# Side-chain substitutions in a minibinder against a UPF0102 protein

A binding site assembled from helix, strand and loop poses a mixed chemical problem: a partner must cover nonpolar side chains while compensating nearby polar groups for the water it displaces. The UPF0102 protein SAMN06295998_103262, from Rhodobacterales, presents such a site to a helical minibinder of 94 residues. All structures here are computed, and every effect on binding is a prediction rather than a measurement.

Target sequence: MTGEVSYLAGEAAEKSVARDYERRGYRVARARWRGAGGEIDLILERDGMVVFVEVKKSRSFTRAAMRISAAQQQRIFDAAETYLGSCPNGAMTDCRVDVALVDAFGRIEVIENAFGR

Starting binder: SLFKYLAVYFLRKALRKKGKEKKEAAKDAHEYLIFLVQQGEPGLLEYLQENLSKKKVISLIKGAMEEAKKSLKGKEREEALKKLEKMLKEVERS

Structure prediction before any mutation:
Amino acid sequence: MTGEVSYLAGEAAEKSVARDYERRGYRVARARWRGAGGEIDLILERDGMVVFVEVKKSRSFTRAAMRISAAQQQRIFDAAETYLGSCPNGAMTDCRVDVALVDAFGRIEVIENAFGR
Amino acid sequence: SLFKYLAVYFLRKALRKKGKEKKEAAKDAHEYLIFLVQQGEPGLLEYLQENLSKKKVISLIKGAMEEAKKSLKGKEREEALKKLEKMLKEVERS
């Protein structure tokens, strides 16, 4: 599978996750947003809270979970800090980082506050 | 940490399900435990014992052993089963 095909498949999973959050009352603030340290798949907002989401797709939830790494956690935190610097409340902004696991059937499992465990 | 949390997360998800969905979720929990055992995740058994009843820990390990027999081969299977068996014996002694 080429890089372009992988890119498009990942985008579909991200859009599906975004719609799942929208059904829960969030709005999409950014998609594939690049900050210091790297790219964040989705940034959602609701009632002043900012949620940074890493999307992991694989053939099963277990295999998607196997793709999570400590290095990715640090890159997401660095990028999130950049985004928060542009928010009206800056460092005072309520936020969390979630991981969304997506399987081959498009089912979604959200691990809220994944890196604070 | 997140990895050990996910081992418990998948088991708890399976316990909330019924029928075919329960079997699928249980397989997820078993596969993820095998993965962590293969990676040598530090403190894994201690974490399971702190977060699950003894009966649930035993059931999870036994289920992972059955899954390893089905899905792994050769030396990989042997090594995973040895590690899981050691964990099981340790829990049964506690």

The target's Phe61, Thr62, Ala65 and Met66 form a helical patch, Glu109 and Ile111 lie on a strand, and Ile68, Ala114 and Phe115 occupy loops. Each mutant is made from, and compared with, the best design so far. All substitutions are in the binder.

## Tyr5Phe, Phe10Trp, Glu31Lys and Phe35Asp

In helix 1, Tyr5 rests against target Ile111 and Arg117, and Phe10 against Phe61, Thr62 and Ala65. In helix 2, Glu31 grazes target Thr62 and Met66, while Phe35 covers Met66. Predicted binding under these substitutions is greatly impaired. No reliable pose emerges, so the responsible change cannot be identified.

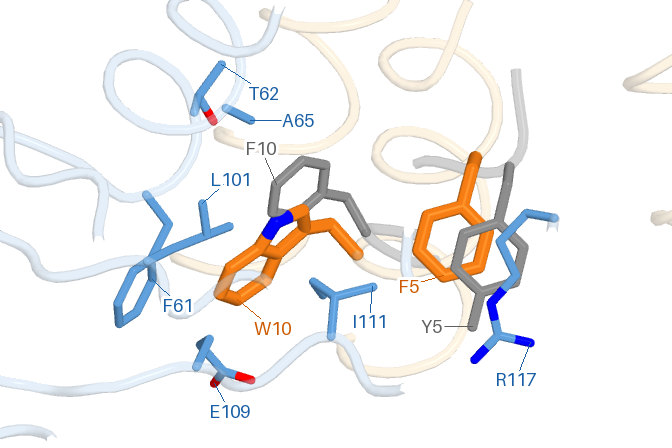
Phe10Trp and Tyr5Phe overlaid on the earlier pose, with old side chains gray, new ones orange, and target residues including Phe61, Ala65 and Ile111 blue. Here and below, any dashes link polar atoms that lie close in one sampled model; the discussion ignores those that don't recur across predictions.

## Phe3Gln and Phe35Lys

Two rings become polar side chains: Phe3, in helix 1, contacts target Ile68 and Ser69, and Phe35 contacts Met66. In this mutant, the modelled interaction is much weakened, and the binder's placement is uncertain. Both mutants so far put a charge at position 35, which may suit the target's nonpolar methionine poorly.

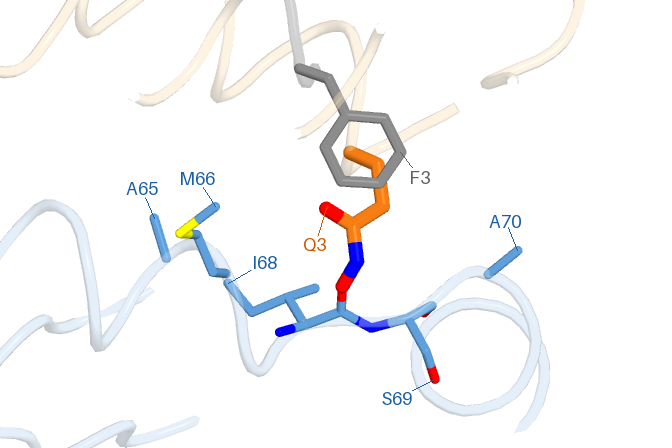
Phe3Gln beside target Ile68 and Ser69.

## Tyr5Asn and Tyr32Phe

Tyr5 gives up the ring that meets target Ile111 and Arg117, while Tyr32, reaching from helix 2 to Thr62, Ala65 and Met66, gives up its hydroxyl. This mutant is predicted to bind less strongly than the starting design. Without a dependable pose, the contacts offer no explanation.

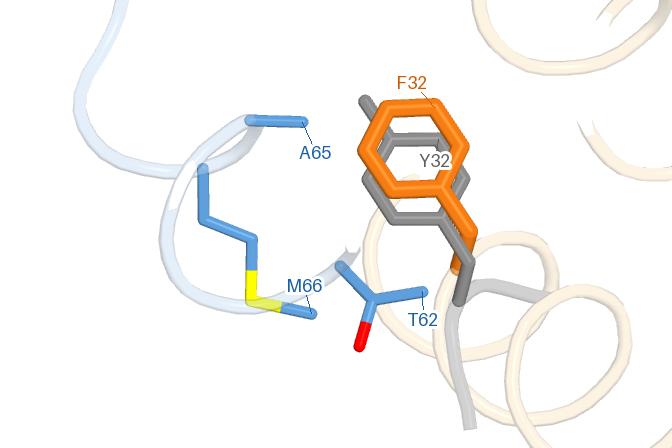
Tyr32Phe beside target Thr62, Ala65 and Met66.

## Tyr9Lys and Tyr32Phe

Tyr32Phe is now paired with a substitution at Tyr9, in helix 1, which hydrogen-bonds to target Glu109 and lies against Ile111. Computed binding is essentially preserved, and the starting design stays. Lys9 forms a salt bridge with Glu109 but leaves Ile111, and Phe32 keeps target Thr62 and Ala65 but not Met66. The ion pair may offset the lost packing.

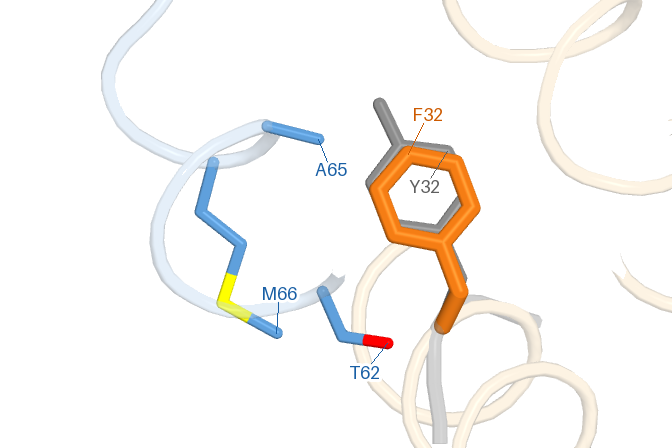
Tyr32Phe in this mutant, with target Thr62, Ala65 and Met66.

## Ser1Glu, Lys13Tyr, Glu24Ser and Glu31Trp

Lys13, in helix 1, forms a salt bridge with target Glu109. The others only brush the target: Ser1 at Arg117, Glu24 at Arg107, and Glu31 at Thr62 and Met66. The predicted interaction is severely weakened, with no trustworthy pose. Removal of the lysine's charge is a plausible cause, though it is not isolated.

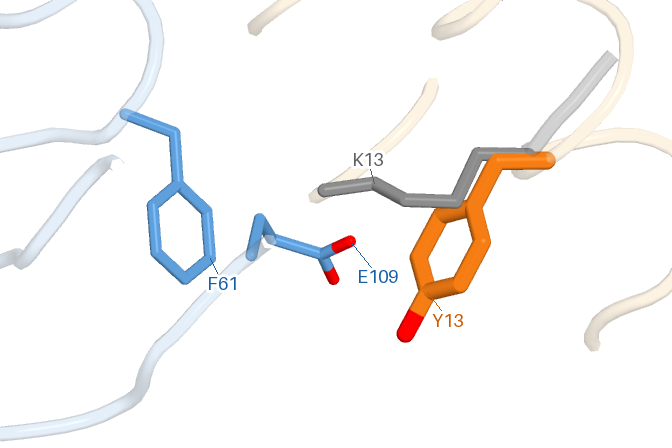
Lys13Tyr overlaid on the earlier pose, near target Phe61 and Glu109.

## Phe35Trp

A larger indole replaces the phenyl ring that covers target Met66. In the model, this mutant seems to bind about as strongly as the starting design, and it is not adopted. Trp35 contacts the same methionine, suggesting that the extra ring surface is accommodated but adds little.

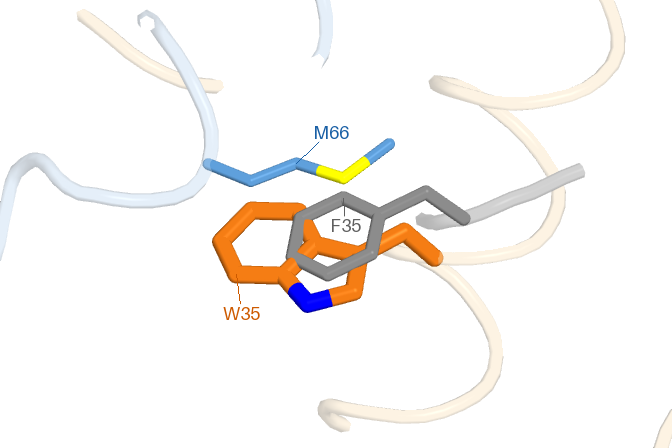
Phe35Trp beside target Met66.

## Tyr9Arg, Lys13Arg, Phe35Lys and Gly74Ser

Tyr9 and Lys13 both engage target Glu109, Phe35 meets Met66, and the loop residue Gly74 has no lasting target contact. Binding under these substitutions is predicted to be greatly impaired. The pose is unresolved, but a charge at position 35 again accompanies a large loss.

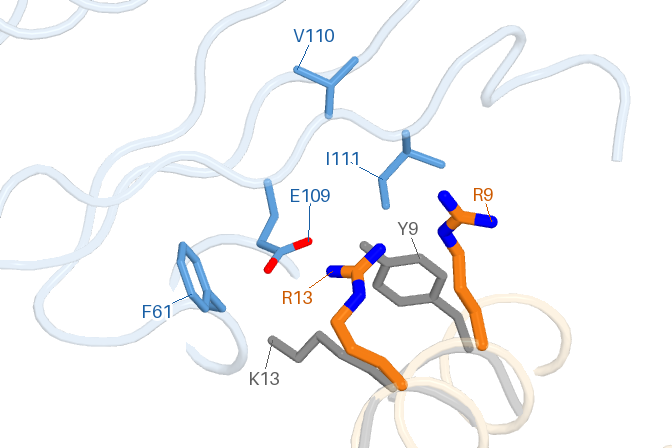
Tyr9Arg and Lys13Arg overlaid on the earlier pose, near target Glu109 and Ile111.

## Tyr5Asn

The tyrosine lying against target Ile111 and Arg117 is now replaced alone. The computed interaction is weakened. Asn5 only skims target Ala114, so in this setting the short amide apparently gains nothing to replace the ring's packing. This could also account for the earlier result with Tyr32Phe.

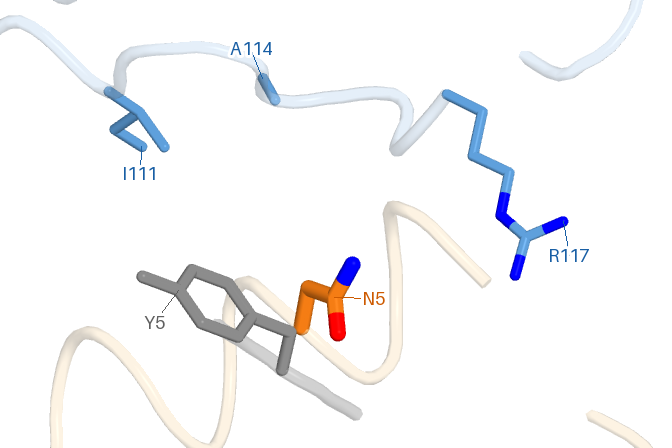
Tyr5Asn among target Ile111, Ala114 and Arg117.

## Phe3Arg

Arginine replaces the ring that contacts target Ile68 and Ser69. This mutant is predicted to bind more strongly and becomes the best design so far. Arg3 makes only glancing contact with Ile68, so the contacts do not explain the gain. Position 3 evidently needs no ring, which casts further suspicion on Phe35Lys in the earlier pairing with Phe3Gln.

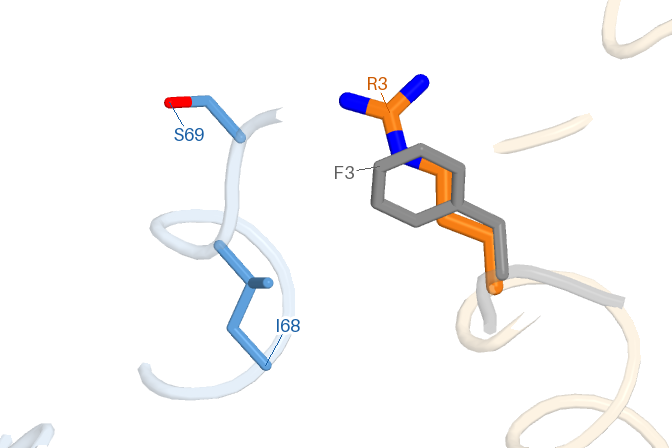
Phe3Arg beside target Ile68 and Ser69.

## Asp28His

Asp28, in helix 2, hydrogen-bonds to target Thr62 through both its backbone and its side chain. Modelled binding under Asp28His is greatly impaired. His28 keeps the backbone bond and leans on target Ser60 and Thr62, but the side-chain bond disappears, as does a salt bridge from binder Glu24 to target Arg107. The bulkier ring probably cannot reproduce the carboxylate's geometry.

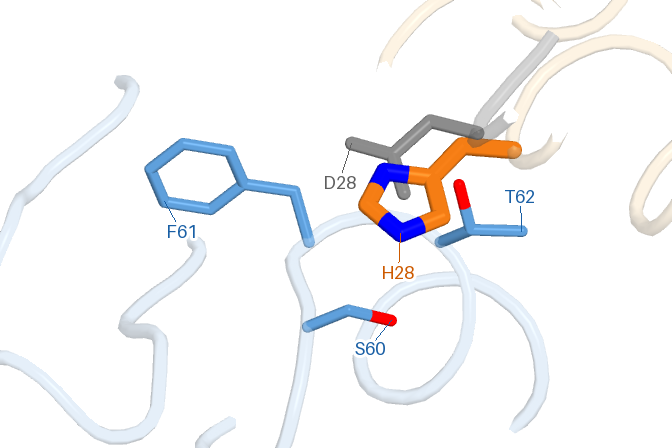
Asp28His beside target Ser60, Phe61 and Thr62.

## Tyr9Arg

Arginine alone now replaces the tyrosine that bonds to target Glu109 and covers Ile111. In this mutant, the predicted interaction is weakened. Yet Arg9 contacts both residues, forms a salt bridge with Glu109 and hydrogen-bonds to the backbone of target Val110. These contacts do not explain the loss, although desolvating and ordering a long, charged side chain may be costly.

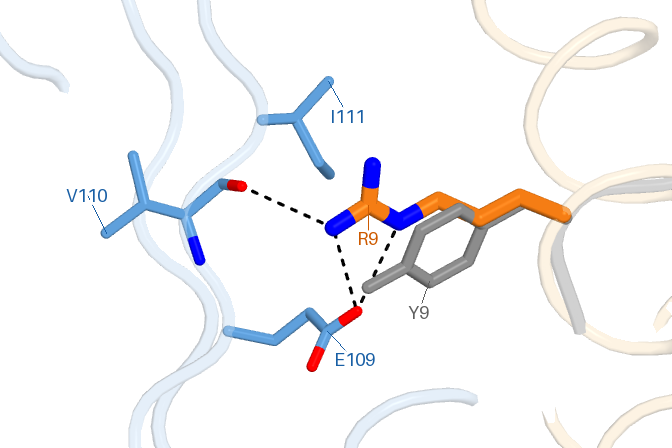
Tyr9Arg along target Glu109, Val110 and Ile111.

## Asp28Asn

The carboxylate bonded to target Thr62 becomes an amide of similar size. This mutant is expected to bind less strongly than the best design so far. Asn28 still touches Thr62 and keeps the backbone bond, but lacks the side-chain bond. Histidine shares that defect, suggesting that aspartate matters as a charged hydrogen-bond acceptor.

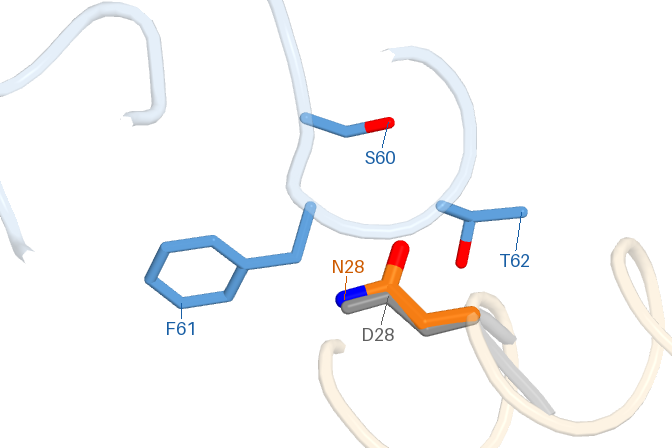
Asp28Asn beside target Ser60, Phe61 and Thr62.

## Leu6Ile and Leu60Tyr

Leu6, in helix 1, sits against target Ile111, whereas binder Leu60, in helix 4, makes no persistent target contact. Predicted binding under this pair is improved, and both substitutions are carried forward.

Ile6 keeps Ile111, and Tyr60 still has no regular partner on the target. Elsewhere, binder Tyr5 shifts from target Arg117 to Ala114, Tyr9 adds packing against Glu109, and Phe10 reaches Leu101. Helix 1 may therefore be seated more favorably, although neither substitution can be credited alone.

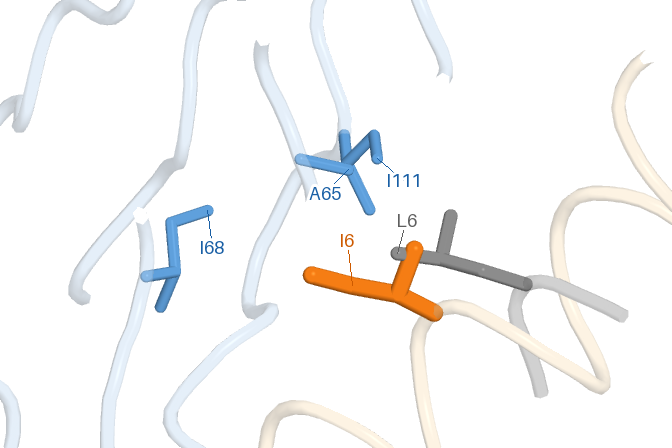
Leu6Ile among target Ala65, Ile68 and Ile111.

## Phe35Ala

The side chain covering target Met66 is shortened to a methyl group. The modelled interaction is weakened. Ala35 still touches Met66, binder Arg3 gains a hydrogen bond to that residue's backbone, and Ile6 reaches target Ala65, but Asp28 loses its side-chain bond to target Thr62. A large ring probably covers the methionine better and helps to position helix 2.

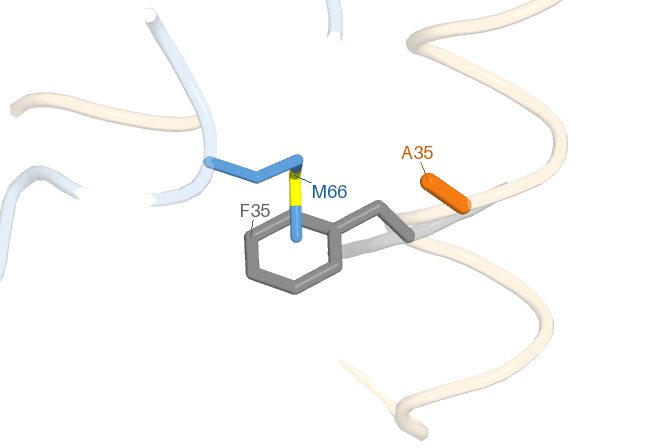
Phe35Ala beside target Met66.

## Leu2Ser, Tyr5Asn, Tyr9His and Lys56Gln

Leu2, in helix 1, nestles among target Ile68, Ala114 and Phe115. Tyr5 now contacts target Ile111 and Ala114 and bonds to the Glu112 backbone, while Tyr9 engages Glu109 and Ile111. Lys56, in helix 4, has no stable target contact. This mutant is predicted to bind more strongly than the best design so far, and all four substitutions are retained.

Ser2 hydrogen-bonds to target Gln73 while touching Phe115, and Asn5 bonds to the backbone of target Asn113 and Ala114. His9 preserves the tyrosine's hydrogen bond and packing. New polar bonds plausibly repay the lost nonpolar contact, though individual contributions are not separated. Asn5, unfavorable alone in the starting design, finds partners here, so its value appears to depend on its neighbors.

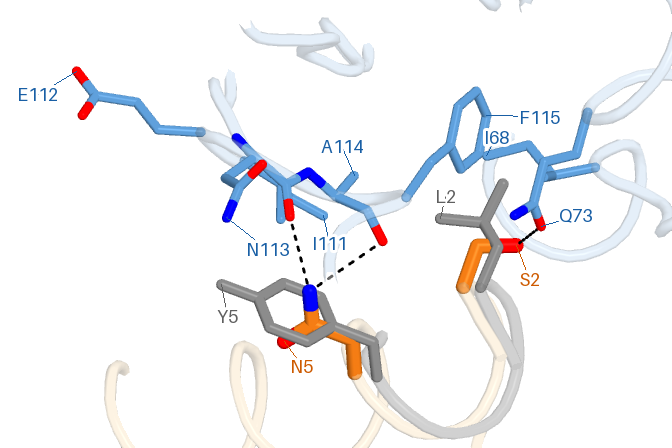
Leu2Ser and Tyr5Asn near target Gln73, Asn113, Ala114 and Phe115.

## Phe10Ile, Glu24Trp, Glu31Arg and Tyr47Glu

Phe10 lies among target Phe61, Thr62, Ala65 and Leu101, and Glu24 pairs with Arg107. Glu31 grazes target Thr62 and Met66, while Tyr47, in helix 3, has no consistent target contact. Computed binding under these substitutions is severely impaired, and no pose is credible. Losing the central ring or the salt bridge could contribute, as could a disturbed binder fold.

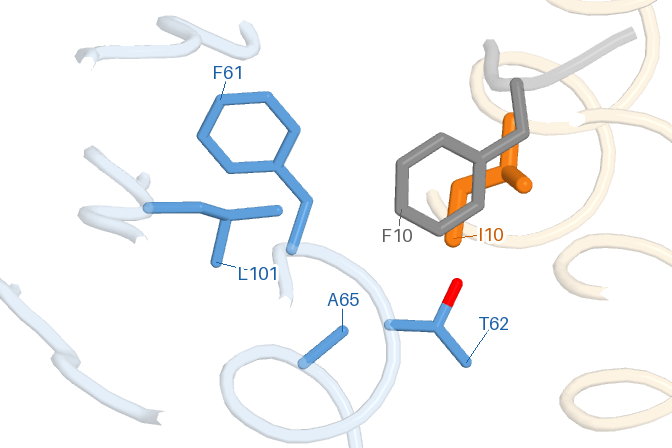
Phe10Ile among target Phe61, Thr62, Ala65 and Leu101.

## Ser2Tyr and Asn5Met

Larger side chains replace Ser2, bonded to target Gln73, and Asn5, bonded to the Asn113 and Ala114 backbone. The predicted interaction is about the same, and the mutant is not kept. Tyr2 hydrogen-bonds to the backbone of target Ile68 and Ala70 and contacts both, along with Ser69 and Phe115. Met5 covers target Ile111 and Ala114, while binder Arg3 loses its bond to the Ile68 backbone. One set of interactions seems to be traded for another of similar worth.

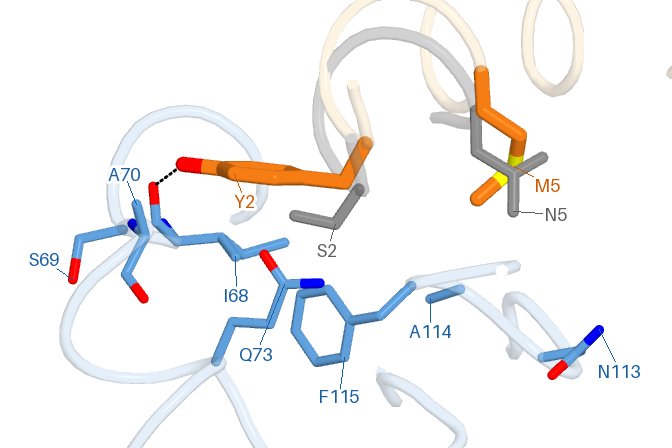
Ser2Tyr and Asn5Met near target Ile68, Ala70, Ala114 and Phe115.

## His9Asn and Phe35Tyr

His9 bonds to target Glu109 and contacts Ile111, and Phe35 covers Met66. In the model, this mutant seems to bind less strongly than the best design so far. Asn9 keeps only Ile111, while Tyr35 stays on Met66.

Binder Lys13 trades packing against target Glu109 for a bond to the Val110 backbone, Lys17 gains a salt bridge with Glu109, and Asp28 reaches Phe61. Binder Arg3 loses its bond to target Ile68, and Phe10 its contact with Thr62. Disengagement of position 9 from Glu109 is a reasonable explanation, but an effect of Tyr35 cannot be excluded.

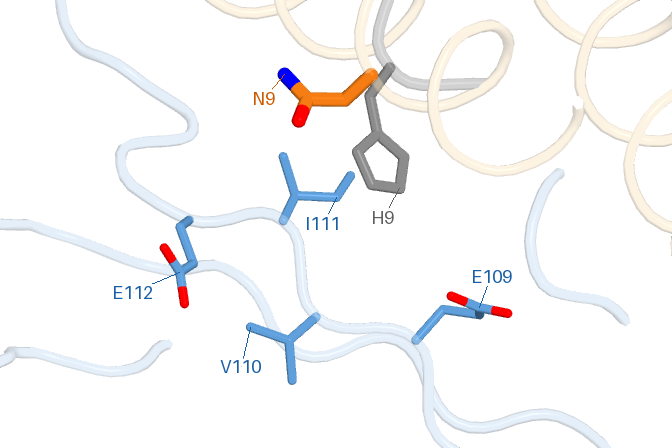
His9Asn along target Glu109, Val110, Ile111 and Glu112.

## The resulting design and the preferences of the site

The best design overall carries Leu2Ser, Phe3Arg, Tyr5Asn, Leu6Ile, Tyr9His, Lys56Gln and Leu60Tyr. It is predicted to bind far better than the starting design, and its interface is modelled with confidence.

Final binder: SSRKNIAVHFLRKALRKKGKEKKEAAKDAHEYLIFLVQQGEPGLLEYLQENLSKKQVISYIKGAMEEAKKSLKGKEREEALKKLEKMLKEVERS

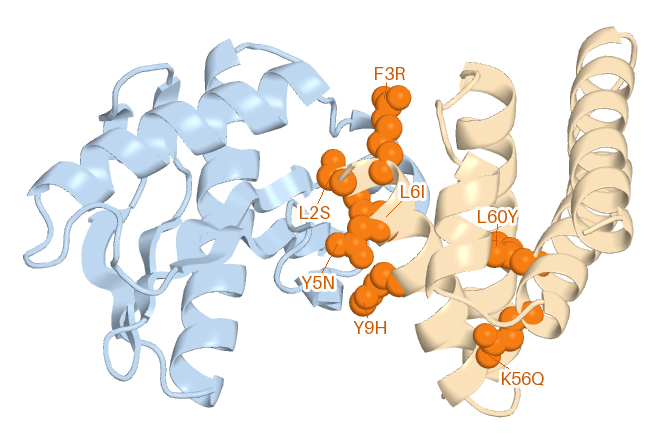
The whole final complex, with the target pale blue, the binder pale orange, and side chains that differ from the start as orange spheres.

The predictions favor a nonpolar core in which binder Phe10 and Tyr32 cover the target's helical patch and Ile6 meets Ile111. Position 35 is best served by a large hydrophobic ring, phenylalanine or tryptophan, over target Met66. Alanine there weakens predicted binding. Every mutant with a charge at position 35 or a replacement for Phe10 fares much worse, although each carries other substitutions too.

Around this core, the models favor well-placed polar groups: Asp28 for target Thr62, Glu24 for Arg107, and Lys13 for Glu109. The evidence is most direct for Asp28, where histidine and even asparagine are best avoided. Position 9 suits a hydrogen-bonding ring, histidine or tyrosine, that spans target Glu109 and Ile111. Lysine is tolerated there alongside Tyr32Phe, whereas arginine is disfavored despite its additional contacts.

The start of helix 1 allows more freedom. The predictions favor arginine over phenylalanine at position 3, while positions 2 and 5 are best chosen together, either as serine and asparagine that hydrogen-bond to the target or as tyrosine and methionine that cover more of its surface.